# Mutational analysis of a nanobody modelled against an SCP domain-containing protein

The target was an SCP domain-containing protein from fabids.

Target sequence: MGFTRLYFPLSLFCFTGLVLTHVYAFPVRNPNQDFVDAHNAARAQVGVGPLSWNHTLAAYALKYANQQVTKNCEMEHSGGPYGENLAEGYGSMTGEEAVKFWLTEKQHYDYHSNSCVGDECLHYTQVVWRKSVHLGCARVKCHNGWMFVICSYYPPGNIEGQRPY

Starting nanobody, numbered sequentially along its chain: QVQLVESGGGLVQAGGSLRLSCAASGSSSSIHHMGWYRQAPGKQRELVAVISKFGKKNYADSVEGRSTISSDNAKNTVYLQLSSLKPEDTAVYYCNAKGLTDRPDPEGYDYWGQGTQVTVSS

This is the structural model for those sequences.
């Protein structure tokens, strides 16, 4: 059943809008919240508790991401003490987009055997790793126009012999 | 390992059009981006267009409005349609695929084709 009523368009609010757009600029979602929300949506689907943002992890992630700016976003792990997922996108990449790339690996995770089948799955298993409780991410634009994305996790996931959930 | 083969290059008059094709073979499930770069003599290789696994497209300013990147998943093929070609579009065009790999590799995370020459005559 379709609606036959026309709603007044948002443009009616725009008639008063110079002051409203200045005073009532809708909060731009913090890019960090995109990462948190996307992780927690995926974690909820498998019954795992939410991650919370951690400033120490975010500072670590940003420091490493900044090193990649002059390396044209080279996709190399930092080698630090945290769990870690990397992604890149040309021009821009939101936290939601990065997590979506990592979640494509869910199809390769076999819960029964607790193993990756057919291809890699460890970006997915880190996203949904129950024992990881803290998250910190960073995004930087490299000189070649690509954006480098890193998320750090603590406690680190993907511990051999353990299950994500 | 992914292998990329370009086709569709050649000589075309200014104002004309070309469609470049790039067929990918090998394990492609880890590929998140495919795209086209070009390199004119004496210049650095530059991005032309890129398409993500989820269909997001981006273009360099120099070709925006004159190019379309698309994919055919059934054929593992990415296309670049160029129109309103100018002599400054003359270059070798390279197909590129970027994987979600975390391992160091002498060739890095990128896979490159051999290139196809596009020559635009005035």
């Amino acid at each position: 059943m379709g609606f036959t009523r026309l709603y007044f368009p948002l443009s009616l609010f725009c008639f008063t809008g110079l002051v409203l757009t200045h005073v009532y600029a809708f909060p731009v979602r913090n890019p960090n919240q995109d990462f948190v929300d996307a992780h927690n949506a995926a974690r909820a689907q498998v019954g795992v508790g939410p991650l919370s943002w951690n400033h120490t992890l975010a500072a670590y992630a940003l420091k490493y991401a900044n090193q990649q700016v002059t390396k044209n976003c080279e996709m190399e792990h930092s080698g630090g003490p945290y769990g870690e997922n990397l992604a890149e996108g040309y021009g821009s990449m939101t936290g939601e987009e990065a997590v979506k790339f990592w979640l494509t690996e869910k199809q390769h995770y076999d819960y029964h055997s607790n193993s990756c089948v057919g291809d890699e799955c460890l970006h997915y298993t880190q996203v949904v790793w129950r024992k990881s409780v803290h998250l910190g991410c960073a995004r930087v634009k490299c000189h070649n126009g690509w954006m480098f994305v890193i998320c750090s996790y603590y406690p680190p996931g993907n511990i051999e012999g353990q299950r994500p959930y | 390992q992914v292998q990329l083969v370009e086709s569709g290059g050649g000589l075309v008059q200014a104002g004309g059009s070309l469609r470049l094709s790039c067929a990918a073979s090998g394990s492609s499930s880890s590929i998140h981006h495919m795209g086209w770069y070009r390199q004119a003599p004496g210049k650095q290789r530059e991005l032309v267009a890129v398409i993500s696994k989820f269909g997001k497209k981006n273009y360099a300013d120099s070709v925006e409005g004159r190019s379309t990147i698309s994919s055919d998943n059934a054929k593992n093929t990415v296309y670049l349609q160029l129109s309103s070609l100018k002599p400054e579009d003359t270059a070798v065009y390279y197909c590129n695929a970027k994987g979600l790999t975390d391992r160091p590799d002498p060739e890095g995370y990128d896979y490159w084709g051999q290139g196809t020459q596009v020559t635009v005559s005035s």

All structures, and every gain, loss or neutral effect described here, were computed rather than measured.

## 1. Gly99Arg + Asp102Ser

Predicted affinity rose with Gly99Arg + Asp102Ser, both in the binder's CDR3. Gly99 had made no lasting contact, whereas arginine formed a salt bridge with target Glu120. Asp102 had hydrogen-bonded to target His77 and His123; serine bonded to His77 through its backbone, hydrogen-bonded to Glu120 and touched Leu122. Adding positive charge and removing negative charge plausibly suited this acidic loop, although neither mutation was tested alone. Both were carried forward.

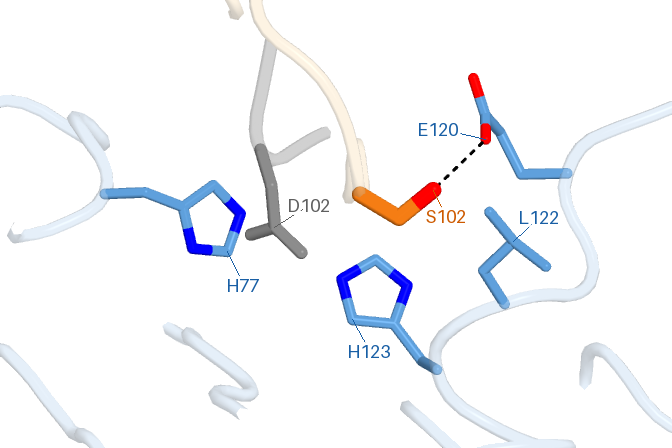
Asp102Ser near target His77, Glu120, Leu122 and His123, with the old binder overlaid on the new pose (old side chain gray, new orange, target residues blue). Each close-up shows one of several predicted models, with close polar atoms joined by dashes; the discussion ignores those that don't recur across predictions.

## 2. His33Gln + Tyr109Trp

The predicted effect of His33Gln + Tyr109Trp was strongly negative. In CDR1, His33 had rested against target Gly89, Phe101 and Trp146, but glutamine reached only Trp146. In CDR3, tryptophan preserved the tyrosine's contacts with target Met75. Losing a ring between two aromatic residues may explain the decline, which occurred despite new contacts elsewhere.

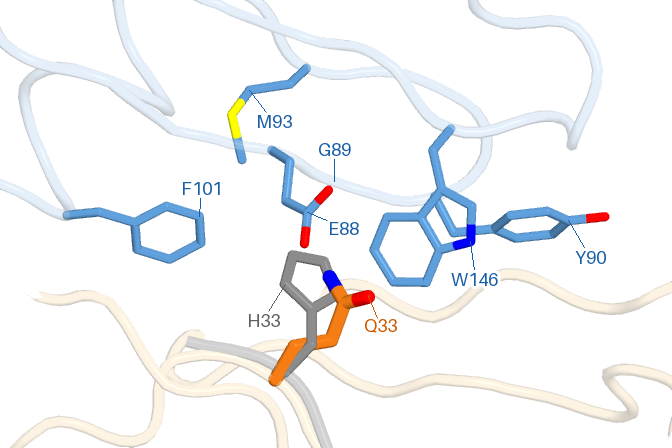
His33Gln, with target residues including Gly89, Phe101 and Trp146.

## 3. Val50Phe

Val50Phe, in CDR2, was predicted to destabilize the complex greatly. Valine had touched target Tyr90 and Trp146, while phenylalanine retained only Trp146. Hydrogen bonds from binder Ser29 to target His108 and from binder Tyr109 to the target Met75 backbone also disappeared, suggesting that the larger side chain shifted the binder.

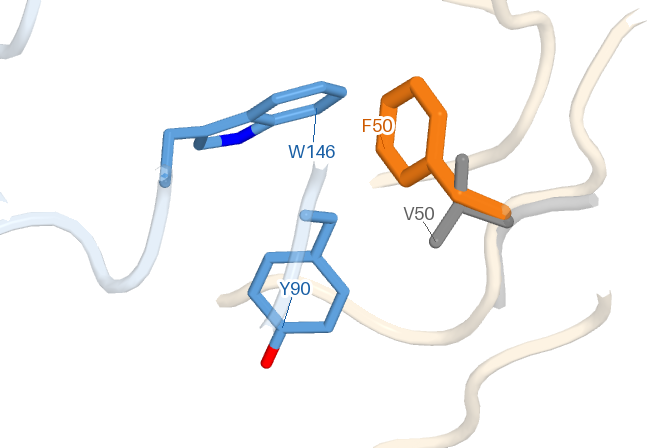
Val50Phe beside target Tyr90 and Trp146.

## 4. Thr101Ile

Thr101Ile, in CDR3, raised predicted affinity. The threonine's backbone hydrogen bond to target His123 was lost, and isoleucine only grazed target His77, Glu120 and His123. The benefit may have been indirect, since binder Arg99 gained a salt bridge with target Asp119 and binder Arg103 met target Leu122. This mutant became the best design so far.

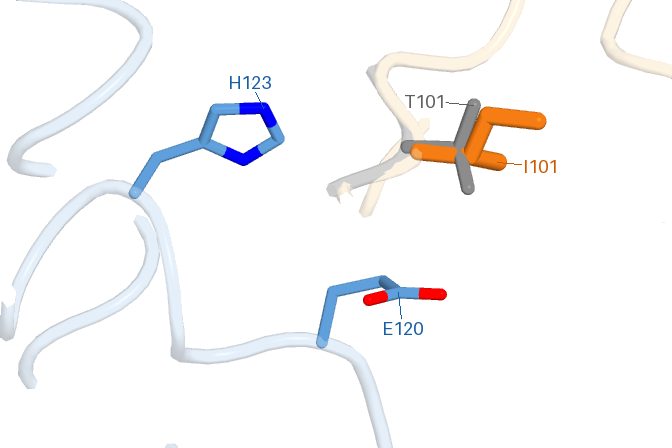
Thr101Ile near target Glu120 and His123.

## 5. Phe54Asp + Lys98Tyr

Predicted affinity fell sharply with Phe54Asp + Lys98Tyr. Phe54, in CDR2, had lain against Lys100, Phe101 and Thr104 of a target helix, and Lys98, in CDR3, against target Trp146. The mutant could not be placed reliably, so its contacts were unknown. Aspartate would be a poor substitute for a hydrophobic ring, but either mutation could have been responsible.

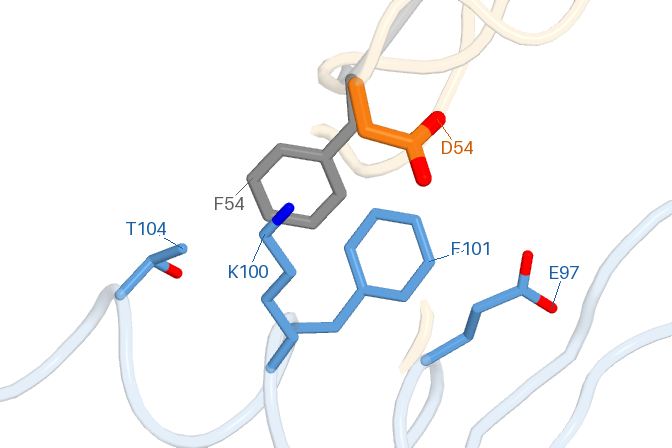
Phe54Asp overlaid on the earlier design's pose, with target Glu97, Lys100, Phe101 and Thr104.

## 6. Ile101Arg + Pro104Tyr

The CDR3 pair Ile101Arg + Pro104Tyr had a positive predicted effect. Where isoleucine had made only glancing contact, arginine formed a salt bridge with target Glu76, lay along Met75 and hydrogen-bonded to its backbone. The arginine's own backbone bonded to target His77 and His123. Binder Leu100 gained contact with target Trp102 and binder Arg103 with target His77, although binder Ser30 and Ser102 lost hydrogen bonds.

Neither residue at position 104 engaged the target steadily. Arginine was thus the likelier contributor, though tyrosine could have altered the loop's shape. Both were retained in the best design so far.

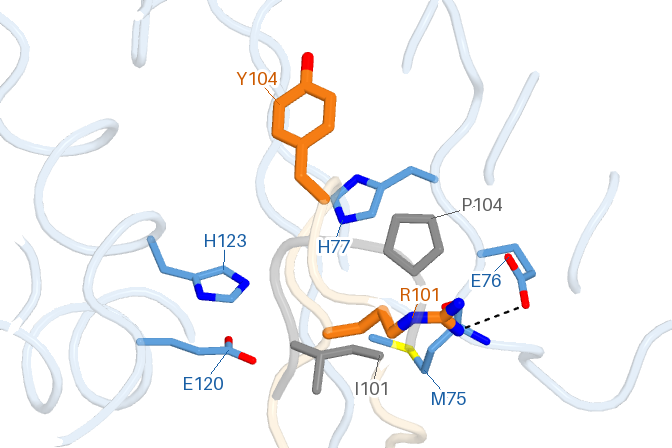
Ile101Arg + Pro104Tyr, with target Met75, Glu76, His77, Glu120 and His123.

## 7. Lys53Arg + Phe54Ile

Lys53Arg + Phe54Ile, in CDR2, lowered predicted affinity. Position 53 moved from target Thr104 to Phe101. Isoleucine at 54 touched target Glu97 and Phe101 but lost the phenylalanine's contacts with Lys100 and Thr104. Neither residue now covered Thr104, suggesting that hydrophobicity alone could not replace the ring's broad reach.

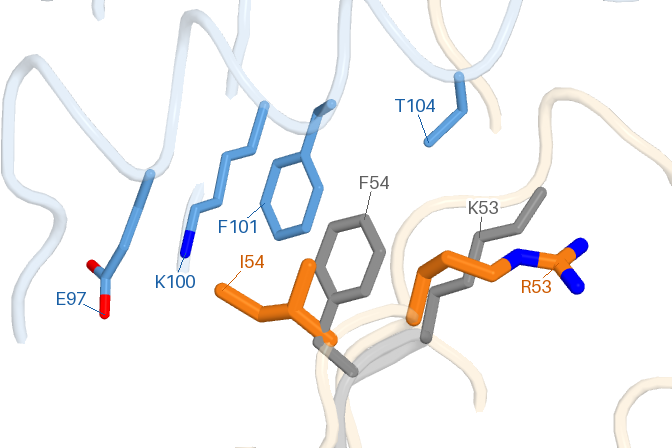
Lys53Arg + Phe54Ile beside target Glu97, Lys100, Phe101 and Thr104.

## 8. Arg103Asn + Tyr109Leu

For Arg103Asn + Tyr109Leu, the predicted effect was large and negative. Asparagine still engaged target His77 but lacked the arginine's salt bridge with Glu84 and hydrogen bond to the Tyr82 backbone. Leucine lost the tyrosine's hold on target Met75. Two CDR3 attachments were weakened together, so their contributions could not be separated.

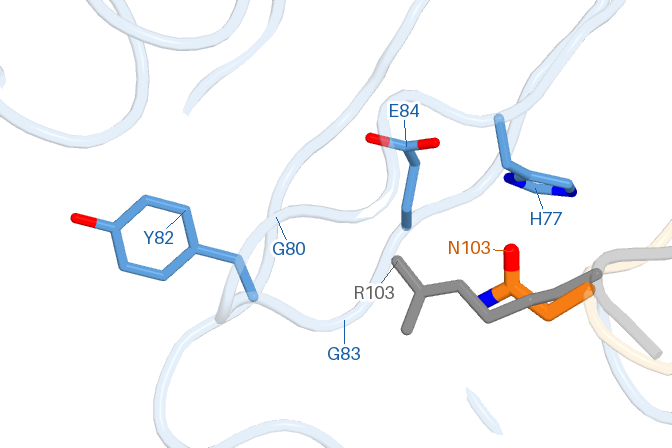
Arg103Asn near target His77, Tyr82 and Glu84.

## 9. Arg101Asp + Arg103Thr

Arg101Asp + Arg103Thr was predicted to destabilize the complex severely. Aspartate hydrogen-bonded to target His77 and His123 but lost Met75 and Glu76, while threonine made no persistent contact. The salt bridges to target Glu76 and Glu84 both vanished, and the added negative charge probably suited this acidic surface poorly.

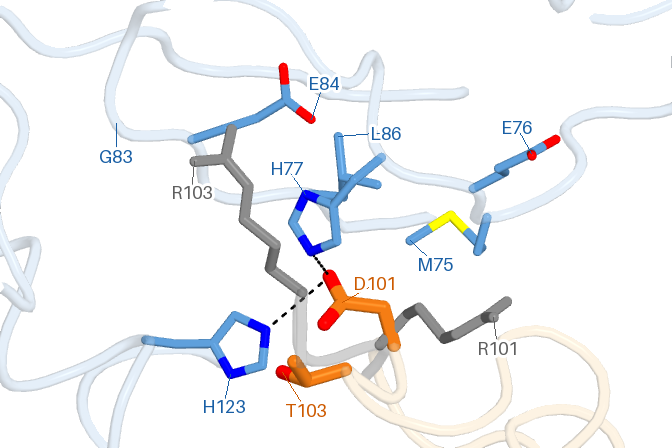
Arg101Asp + Arg103Thr, with target residues including Met75, Glu76, His77 and Glu84.

## 10. Phe54Thr + Arg99Tyr

A steep fall in predicted affinity followed Phe54Thr + Arg99Tyr. The mutations removed the ring that covered target Lys100, Phe101 and Thr104 and the charge that paired with target Asp119 and Glu120. Either loss could have mattered, but the modelled arrangement was too uncertain to assign new contacts.

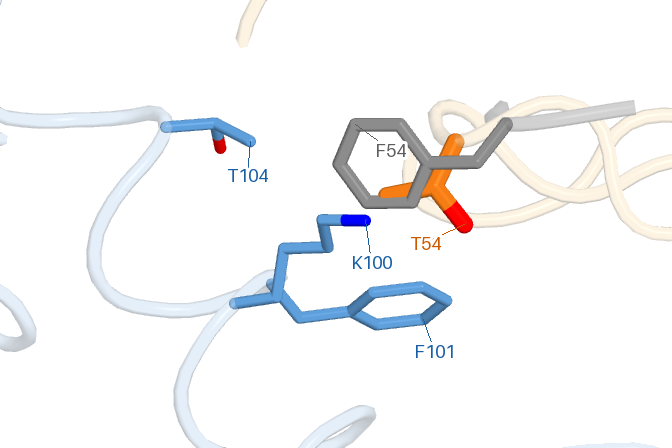
Phe54Thr with target Lys100, Phe101 and Thr104.

## 11. Asn58Phe

Asn58Phe, in CDR2, left predicted affinity essentially unchanged. Both side chains rested against target Tyr90, and the aromatic ring found no additional partner. The position appeared tolerant, and asparagine was kept.

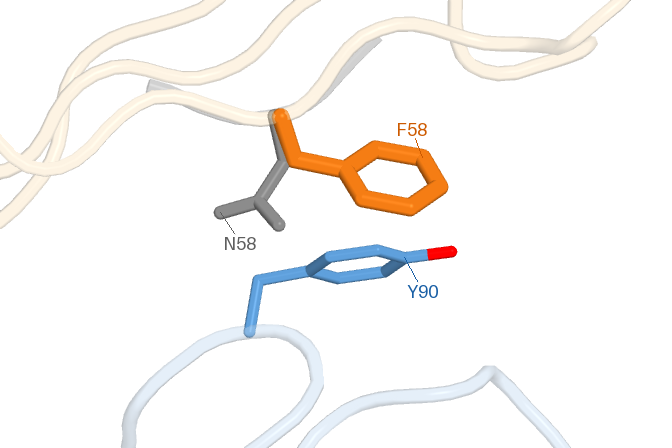
Asn58Phe beside target Tyr90.

## 12. Arg99Leu + Ser102Pro

With Arg99Leu + Ser102Pro, the predicted effect was strongly negative. Leucine lost the salt bridges to target Asp119 and Glu120. Proline contacted target His77, Glu120, Leu122 and His123 more closely than serine had, but neighbouring binder Arg101 released target Met75 and Glu76. The extra packing apparently could not offset these losses.

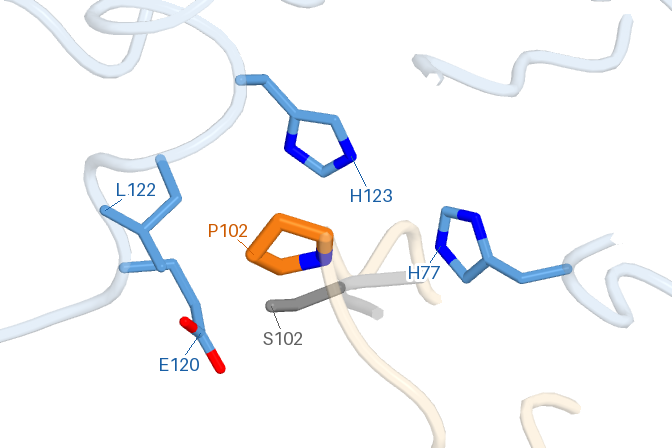
Ser102Pro among target His77, Glu120, Leu122 and His123.

## 13. Leu100Gln + Ser102Arg

The predicted effect of Leu100Gln + Ser102Arg, in CDR3, was roughly neutral. Glutamine kept the leucine's contacts with target Phe101 and Trp102, and exchanged those with Glu105 and His123 for hydrogen bonds to Thr104 and the Phe101 backbone. Replacing the loosely engaged serine, Arg102 touched target Glu120 and took over the Asp119 salt bridge from binder Arg99. Binder Arg101 and Arg103 lost backbone bonds to target His77. Gains and losses seemed to cancel, and neither mutation was adopted.

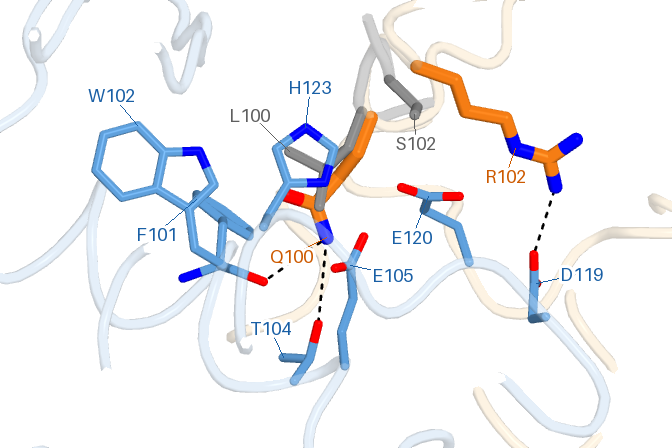
Leu100Gln + Ser102Arg, with target residues including Phe101, Trp102, Thr104, Asp119 and Glu120.

## 14. Ser52Pro + Leu100Val

Ser52Pro + Leu100Val reduced predicted affinity substantially. The shorter valine kept target Phe101 and His123 but no longer reached Trp102 or Glu105. In CDR2, proline lost the serine's faint contact with target Phe101. Binder His32 and His33 rearranged, and binder Lys56 lost its hydrogen bonds to target Ser92, so altered loop geometry may have compounded the poorer packing.

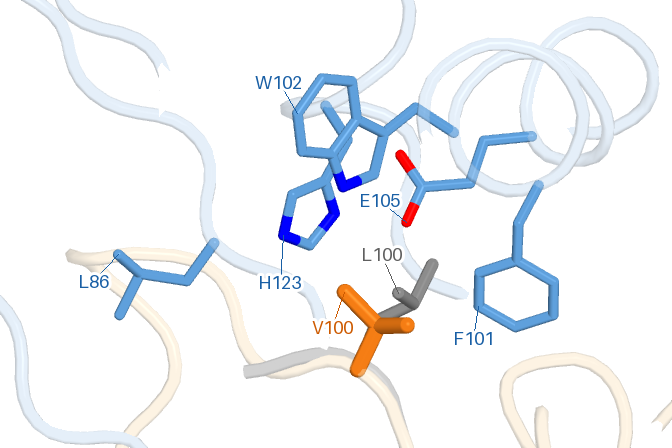
Leu100Val with target Leu86, Phe101, Trp102, Glu105 and His123.

## 15. Ser28Asp

Predicted affinity dropped markedly with Ser28Asp, in CDR1. Serine had only brushed target Asp119, and aspartate made no stable contact. Elsewhere, binder Arg99 lost its salt bridge to Asp119, and binder Ser29 and Lys56 lost hydrogen bonds to target His108 and the Ser92 backbone, respectively. Repulsion from Asp119 was a plausible cause, though the local contacts did not explain so large an effect.

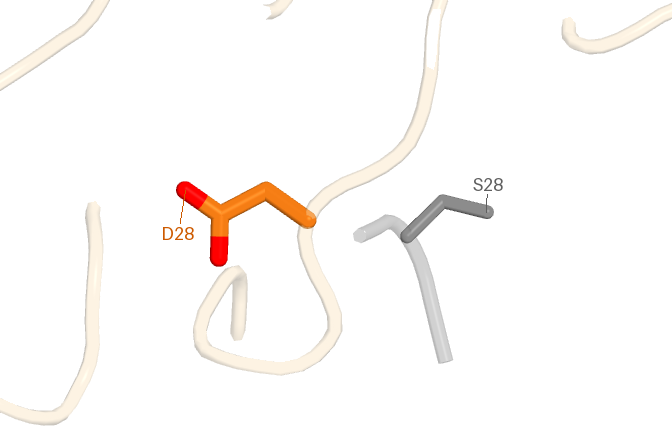
Ser28Asp, with no target residue close enough to be drawn.

## 16. Asp105Ala

Asp105Ala, in CDR3, made little difference to predicted affinity. Aspartate had touched target Glu120 despite their like charges, whereas alanine scarcely reached it. Relief of repulsion may have been balanced by lost contact, and aspartate was kept.

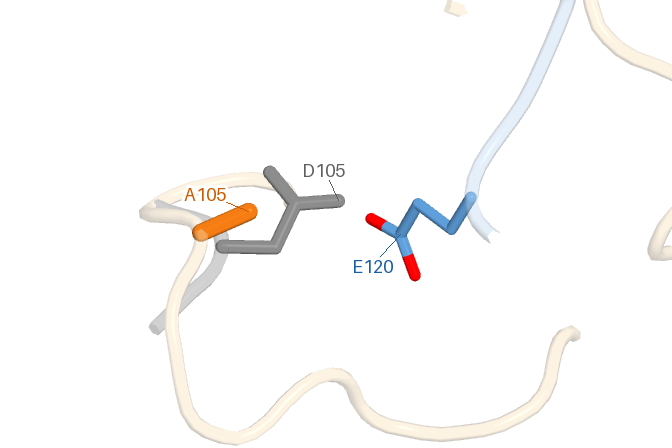
Asp105Ala near target Glu120.

## The resulting design and the target's preferences

Mutant 6 was the best design overall. It differed from the start by Gly99Arg + Thr101Arg + Asp102Ser + Pro104Tyr, and had much higher predicted affinity and a confidently modelled interface.

Final sequence: QVQLVESGGGLVQAGGSLRLSCAASGSSSSIHHMGWYRQAPGKQRELVAVISKFGKKNYADSVEGRSTISSDNAKNTVYLQLSSLKPEDTAVYYCNAKRLRSRYDPEGYDYWGQGTQVTVSS

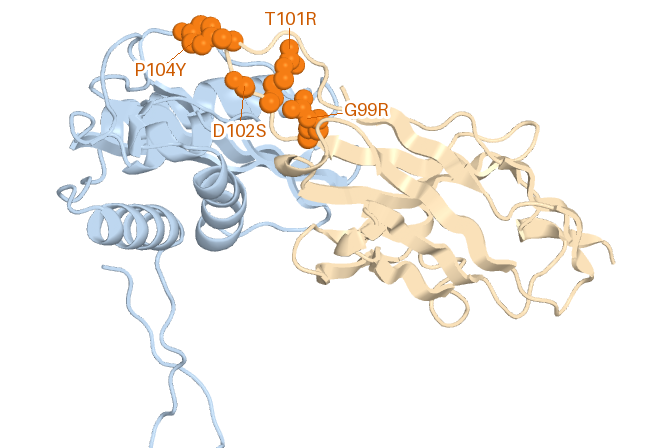
The whole final complex, with the target pale blue, the binder pale orange and the side chains that differ from the start as orange spheres.

The predictions favored long, positively charged CDR3 side chains facing the target's acidic residues: binder Arg99 at Asp119 and Glu120, Arg101 at Glu76, and Arg103 at Glu84. They also favored close packing on the target's aromatic surface, with binder His33 against Phe101 and Trp146, a compact Val50 against Tyr90 and Trp146, an aromatic Phe54 across the Lys100–Thr104 helix, and a residue at 100 long enough to reach Trp102. An aromatic hydrogen-bond donor at binder position 109 maintained contact with target Met75. Most of these preferences were inferred from paired mutations and remained tentative.

Binder positions 58 and 105 tolerated the substitutions tried. The predictions argued against extra bulk at 50, acidic residues at 28 or 101, removal of the rings at 33, 54 or 109, and loss of the CDR3 arginines.